The target is cysteine dioxygenase from Hyphomicrobiales.

Target sequence: MTTSQTAGEILPFQELSRVTRTLADSYLAHARATLDAIIARPELIERVQLERNGEGYARTLLFGDSRMSAYAILWPPGARTSIHDHHCSCCFGVFSGVISELRFRPIGSRQVVLESIARRERGFVAAMLPSGPNIHQMANEGTEDAVSVHIYGFDHTMHASSIHHEYEVVSQ

Starting nanobody, numbered sequentially along the chain: QVQLVESGGGLVQAGGSLRLSCAASGSLFGILYMGWYRQAPGKQRELVAAILNTGNTNYADSVKGRFTLSRDNAKNTVYLQMNSLKPEDTAVYYCNVSSRTSYWGQGTQVTVSS

Here is the predicted structure of the unmutated complex.
């Protein structure tokens, strides 16, 4: 990795930056492994009484401390999130059912166009930091409930959600 | 508030072709994509093809190279040209318009016999 500086390199900041990258990579690797393990042991989620929110998606807190929160999310048919990005790390795995992940490209202030649609099935796992364009919407376009498990880098007592900004699609 | 009228299904032998059409009417504001899903007995409804609001198309891996989705903007109609049909393509095909919510047609049966 290459960094740039004004007037020259400031090595102490570069050294700290490398450390933060190593910590982030290690965290993401462990988050992936945790999601894989949970998916491989369905009894861990099946014994949890999942919250419902009518026809909308609902989150059930599985674990939380000052640095992270983990939720199971129940997606009835037709449930969808806003089009949004994240203020923290976001890792998730699909536990059951099928979830559509729509990815968007920004074209203006809070305005986007749809770039791709991906089918996420049981066993899919993604782990990401909030860096770079990461605008998406998750939706259940199927006919049965879906369940996913999410790990966020925030304290659930301090933040309501991982959502940073919400976006609108450009109308023709 | 969005109405979808599908046509073009039917029975065809393996290797054959069908063309589905779907005319959309009503409040067509804020569309993300238009396209087709299908549902075979005992399976979940799955995306087959979508034309995005950018004009780009998205296809399920199982149909790439065989199916072609196109849109006539003047008629608000999407067409799914299905070539080289296989028995595995047998399903009810649903037209879909995705916006703030999803709108669905009544479904049209496609049956591919061996």
């Amino acid at each position: 990795m290459t960094t740039s500086q004004t007037a020259g390199e400031i090595l102490p900041f570069q050294e700290l930056s490398r450390v933060t990258r190593t910590l982030a990579d290690s965290y993401l690797a462990h988050a992936r492994a945790t999601l894989d393990a949970i998916i491989a042991r369905p009894e861990l989620i099946e014994r949890v009484q999942l919250e419902r929110n009518g026809e909308g998606y609902a989150r059930t807190l599985l674990f939380g401390d000052s640095r992270m929160s983990a939720y199971a999310i129940l997606w009835p048919p037709g449930a969808r999130t806003s089009i949004h990005d994240h203020h923290c790390s976001c890792c998730f795995g699909v536990f059951s059912g099928v979830i559509s992940e729509l990815r968007f490209r920004p074209i203006g202030s809070r305005q986007v166009v749809l770039e791709s649609i991906a089918r996420r099935e049981r066993g899919f796992v993604a782990a990401m930091l909030p860096s770079g364009p990461n605008i998406h919407q998750m939706a259940n376009e199927g006919t049965e409930d879906a369940v996913s498990v999410h790990i966020y880098g925030f304290d659930h007592t301090m933040h309501a959600s991982s959502i940073h900004h919400e976006y609108e699609v450009v109308s023709q | 508030q969005v109405q979808l009228v599908e046509s073009g299904g039917g029975l065809v032998q393996a290797g054959g072709s069908l063309r589905l059409s779907c005319a959309a009417s009503g409040s067509l504001f804020g569309i993300l994509y238009m396209g087709w899903y299908r549902q075979a007995p005992g399976k979940q409804r799955e995306l087959v093809a979508a034309i995005l609001n950018t004009g780009n198309t998205n296809y399920a891996d199982s149909v790439k190279g065989r199916f072609t989705l196109s849109r006539d903007n003047a008629k608000n109609t999407v067409y799914l040209q299905m070539n080289s049909l296989k028995p595995e393509d047998t399903a009810v095909y649903y037209c879909n318009v995705s916006s703030r919510t999803s709108y669905w047609g009544q479904g049209t049966q496609v049956t591919v016999s061996s």

The structures and binding effects here are all model predictions, and experiments might show otherwise.

The first variant, N58L in the binder's CDR2, underperforms in silico. Asn58 only grazes target Ile117, whereas leucine packs against both Ser116 and Ile117. The added contact does not explain the loss, though it suggests that nonpolar bulk alone is not enough here.

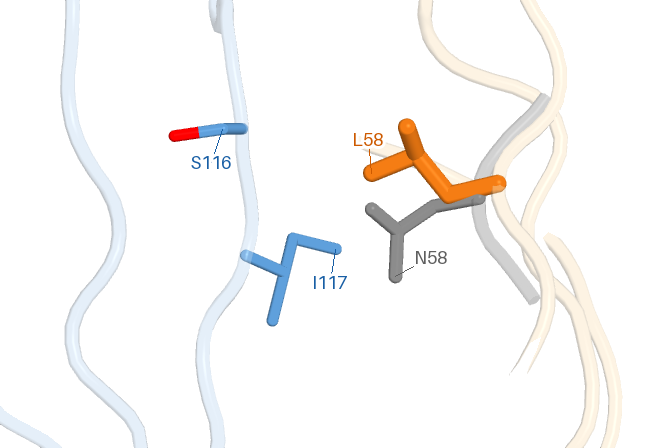
N58L beside target Ser116 and Ile117, with the old side chain gray, the new one orange and target residues blue. Dashes in these pictures mark polar contacts in a single prediction; a bond that most other predictions lack is treated as absent in the text.

With S98I in CDR3, predicted affinity falls sharply. Ser98 lies at the fringe of target Arg80 and Glu141, and the variant has no reliable binding pose. A branched hydrocarbon may be hard to fit beside these charged residues.

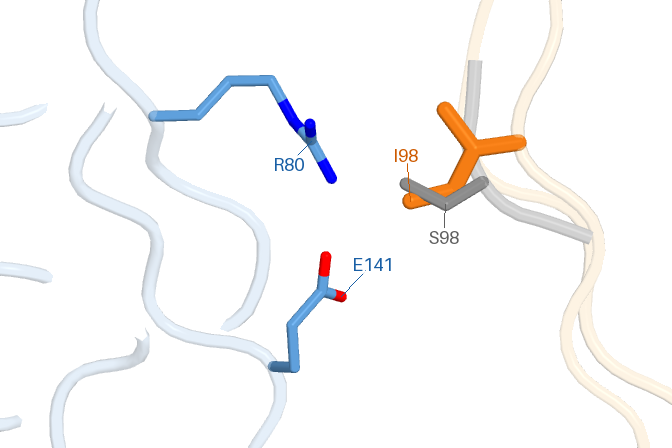
S98I laid onto the earlier pose, near target Arg80 and Glu141.

Pairing N58Q with R100D is predicted to diminish binding greatly. Originally, Asn58 brushes target Ile117 and CDR3 Arg100 brushes target Arg80. Aspartate might seem a natural partner for Arg80, but the complex can no longer be modelled with confidence, and this variant cannot separate the two mutations.

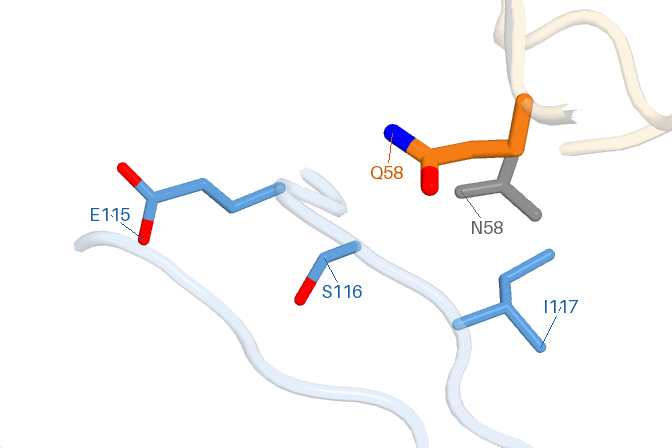
N58Q laid onto the earlier pose, near target Glu115, Ser116 and Ile117.

L52I with S98F underperforms badly in silico. Leu52 in CDR2 rests on target Leu114, Glu115 and Ile117, while Ser98 borders Arg80 and Glu141. No convincing pose remains, and either the reshaped side chain at 52 or the ring at 98 could be responsible.

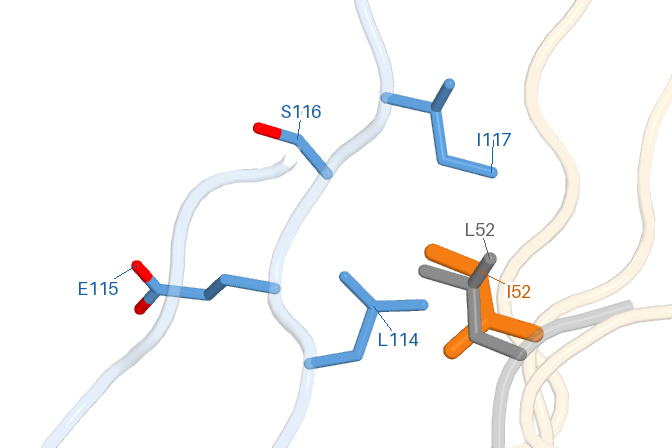
L52I beside target Leu114 through Ile117.

The combination of L52Y and R100Y also lowers predicted affinity steeply. Tyrosines replace both the leucine lying on the target strand around Leu114 and the arginine near target Arg80. Crowding is plausible, but the variant's placement is too uncertain to show it.

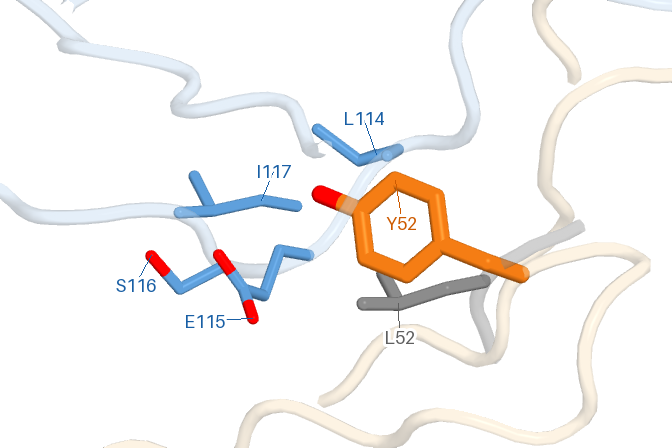
L52Y laid onto the earlier pose, along target Leu114 through Ile117.

S102G, in CDR3, is predicted to diminish binding severely. Ser102 hydrogen-bonds to target Arg80 and Glu141, and with glycine there is no dependable pose. Losing the hydroxyl and loosening the backbone probably undo a polar anchor.

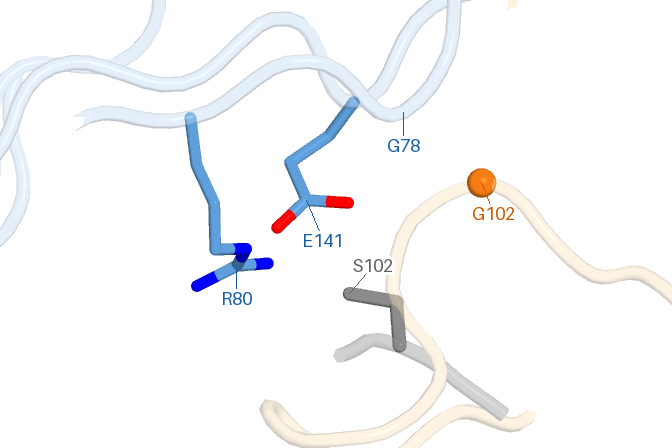
S102G laid onto the earlier pose, with target Gly78, Arg80 and Glu141.

At the same position, S102R underperforms by a wide margin in silico. Arginine could in principle pair with target Glu141, yet no credible complex emerges. It is likely too long to reproduce serine's hydrogen bonds, and it brings positive charge close to target Arg80.

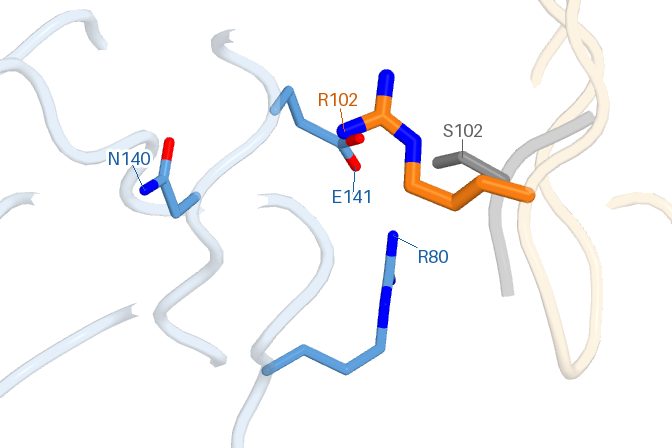
S102R laid onto the earlier pose, with target Arg80, Asn140 and Glu141.

When L32Y and R100L are made together, predicted affinity falls a long way. In CDR1, Tyr32 keeps leucine's contacts with target Phe104 and Val169 and also reaches Ile83 and Leu102. Leu100, like the arginine before it, only skims target Arg80. These contacts offer no clear reason for the drop.

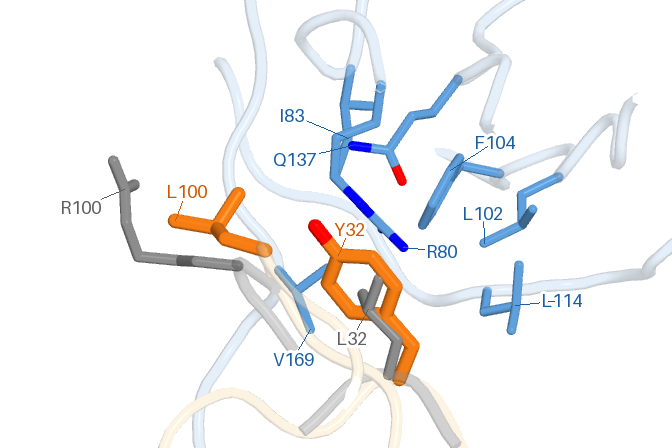
L32Y and R100L with target residues including Arg80, Ile83, Leu102, Phe104 and Val169.

F29L leaves predicted binding about the same, so the starting design remains the current lead. This CDR1 position trades a glancing contact with target Ser171 for one with Gln172, and seems peripheral to the interface.

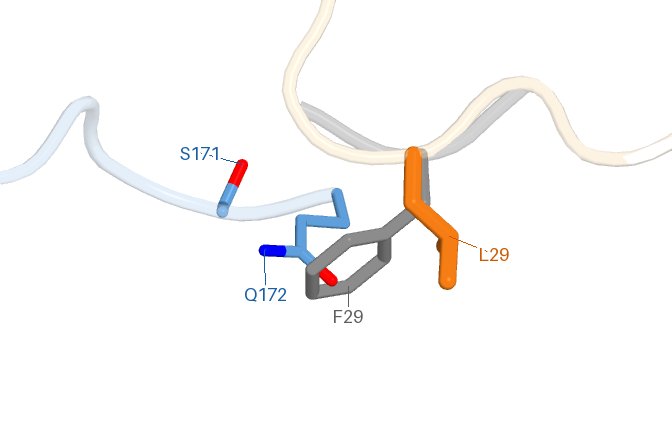
F29L near target Ser171 and Gln172.

T54N with S99A is predicted to boost binding, and both mutations are carried forward. Thr54 leaned on target Val113, whereas Asn54 packs against Leu114 and hydrogen-bonds to its backbone. Ala99 keeps the bond to target Arg80, which uses the binder's main chain and needs no serine hydroxyl. Binder Leu52 meanwhile loses contact with target Glu115. An amide engaging the target strand is the more evident explanation for the gain, but neither mutation is tested alone.

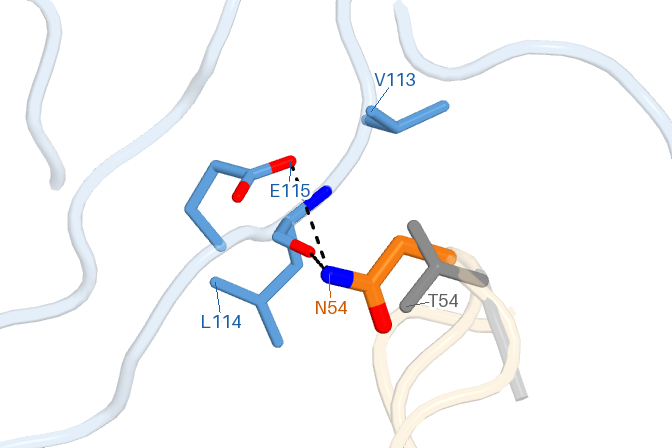
T54N beside target Val113, Leu114 and Glu115.

On this new lead, T101S makes little difference to predicted affinity and is not kept. Either residue makes only passing contact with target Arg80, so the threonine methyl appears dispensable. Binder Asn53 picks up packing against target Val113 without a clear benefit.

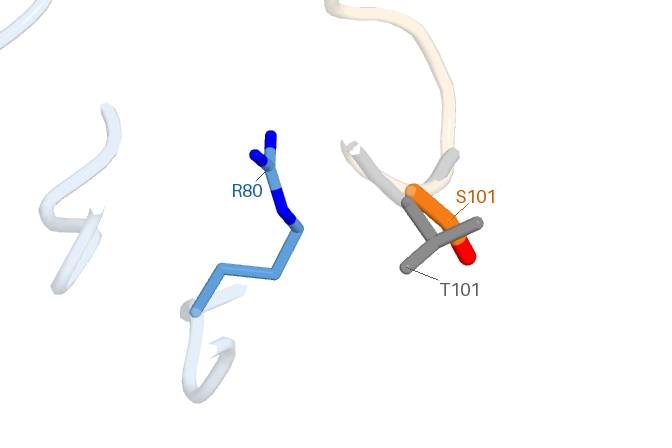
T101S near target Arg80.

N54F greatly underperforms the current lead in silico. Phenylalanine has no side-chain group to hydrogen-bond with the backbone of target Leu114, and the binder no longer settles into a trustworthy pose. Since threonine supported a pose without that bond, the ring's bulk probably matters too.

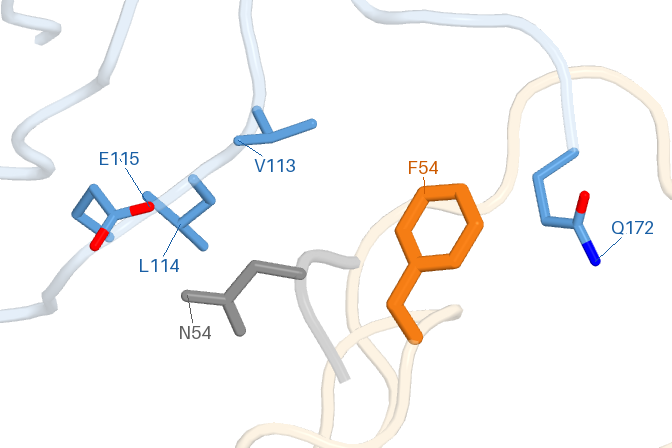
N54F laid onto the earlier pose, with target Val113, Leu114, Glu115 and Gln172.

Combining A50S and S102P is predicted to diminish binding markedly. Ala50 in CDR2 hardly reaches target Ile117, while Ser102 bonds to Arg80 and Glu141. The variant cannot be placed reliably. Proline, which lacks both a hydroxyl and a backbone NH, is the likelier cause given the other mutations at 102, although A50S may contribute.

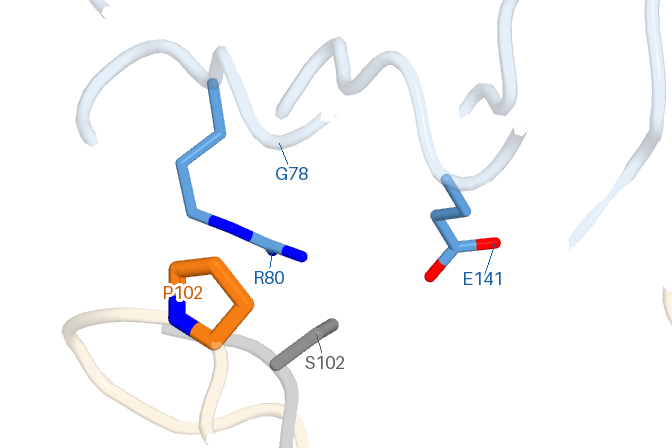
S102P with target Gly78, Arg80 and Glu141.

With N58Q alone, predicted affinity rises, and this variant becomes the current lead. Where asparagine scarcely met target Ile117, glutamine packs against it and hydrogen-bonds to its backbone. Binder Asn53 also gains packing against target Val113. The extra methylene seems to bring the amide within reach of the strand, allowing a bond that leucine's side chain could not make. This points to R100D as the problem in the earlier pair, though the background has since changed.

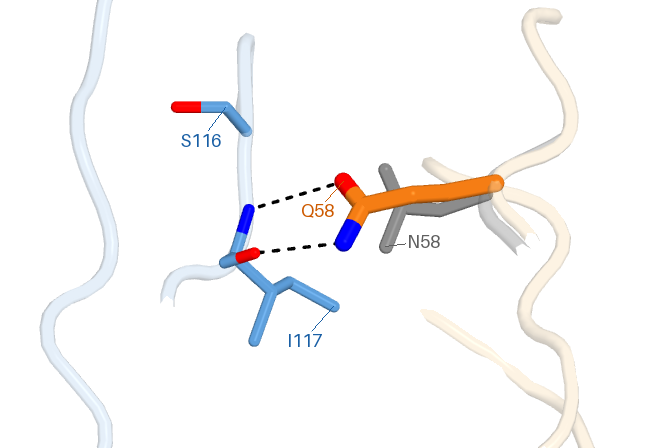
N58Q beside target Ser116 and Ile117.

L52I together with Q58G underperforms heavily in silico. Ile52 holds on to target Leu114 but loses Ile117, and Gly58 makes no persistent contact, so both positions release Ile117. Elsewhere, binder Leu32, Arg45 and Asn53 lose contacts with target Phe104, Arg119 and Val113, respectively. New packing of framework Gln44 on target Glu144 and Arg45 on Thr143 evidently does not compensate. The loss cannot be assigned to either mutation alone.

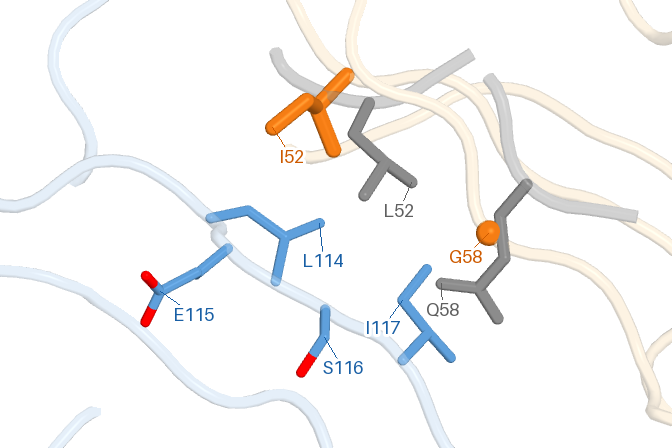
L52I and Q58G along target Leu114 through Ile117.

Predicted affinity falls steeply with N53R. Asn53 packs against target Val113 and bonds to the Leu114 backbone. Arginine instead lies against target Val169, Ser171 and Gln172, bonding to the backbone of Val170 and Ser171. Binder Tyr33 and Tyr37 gain hydrogen bonds to target Glu141, while framework Gln39, Gln44 and Arg45 lose their respective contacts with Thr143, Val98 and the Glu141 backbone. Such widespread changes suggest that the whole binder shifts into a less favorable position.

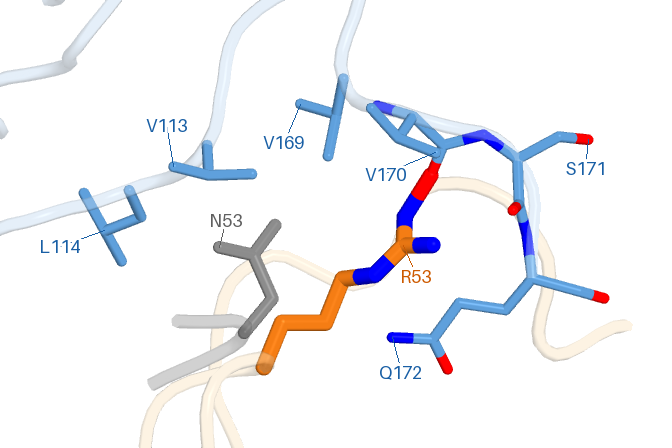
N53R with target Val113, Leu114 and Val169 through Gln172.

L32Y by itself performs on a par with the current lead in silico and is not retained. Tyrosine again adds target Ile83 and Leu102 to the Phe104 and Val169 contacts. However, the backbones of binder Arg45 and Ala99 lose their bonds to target Arg119 and Arg80, perhaps cancelling the benefit. Allowing for the different background, this implicates R100L in the earlier loss, despite how little Arg100 touches the target.

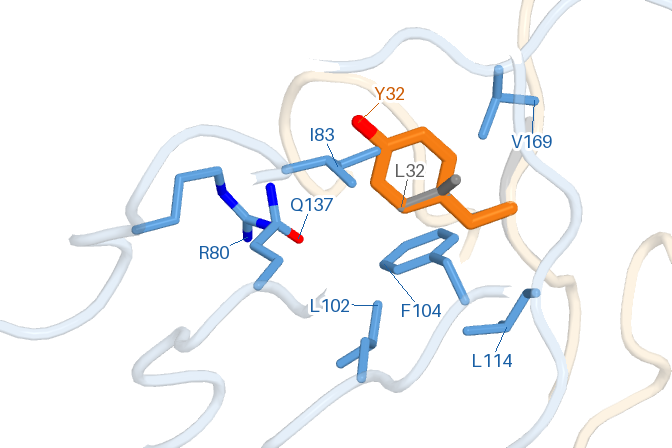
L32Y with target residues including Ile83, Leu102, Phe104 and Val169.

L52F is predicted to diminish binding. Leucine contacts target Leu114 and Ile117, and the ring spreads over Glu115 and Ser116 as well. Yet binder Asn53 and Asn54 both lose their bonds to the Leu114 backbone, and Asn53 leaves target Val113. The larger side chain may prop CDR2 away from the strand.

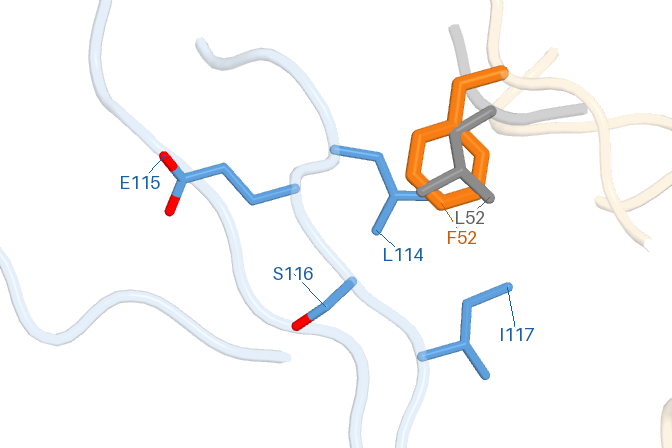
L52F along target Leu114 through Ile117.

The best design overall carries T54N, N58Q and S99A. It far outperforms the starting nanobody in silico, and its interface is predicted with confidence.

Final sequence: QVQLVESGGGLVQAGGSLRLSCAASGSLFGILYMGWYRQAPGKQRELVAAILNNGNTQYADSVKGRFTLSRDNAKNTVYLQMNSLKPEDTAVYYCNVSARTSYWGQGTQVTVSS

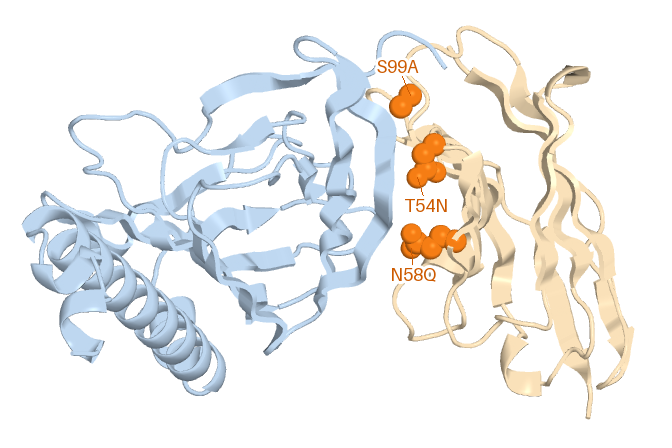
The final complex, with the target pale blue, the binder pale orange and the T54N, N58Q and S99A side chains as orange spheres.

The predictions favor a binder that meets the target strand from Val113 to Ile117 with both hydrogen bonds and modest nonpolar packing. Binder Asn53, Asn54 and Gln58 engage the target backbone, while Tyr33, Leu47 and Leu52 cover the patch formed by Leu114 and Ile117. Amides of suitable length are preferred at 53, 54 and 58, and leucine fares best of the residues tried at 52.

Around target Arg80 and Glu141, the predictions favor small residues in CDR3: serine at 102 for its hydrogen bonds, serine at 98, and a main-chain bond from 99, where alanine suffices. Arg100 seems worth keeping, although it is only ever changed alongside another residue. Leucine at 32 is enough for target Phe104 and Val169. The framework also takes part, with Tyr37, Arg45 and Trp104 at target Glu141, Gln39 at Thr143 and Gln44 at Val98, but its preferences are untested.

The changes to avoid, as modelled, are aromatic rings at 52 or 54, arginine at 53, bulky hydrophobic residues at 98 and replacement of Ser102. Extra packing tends to bring no predicted gain when it costs existing hydrogen bonds.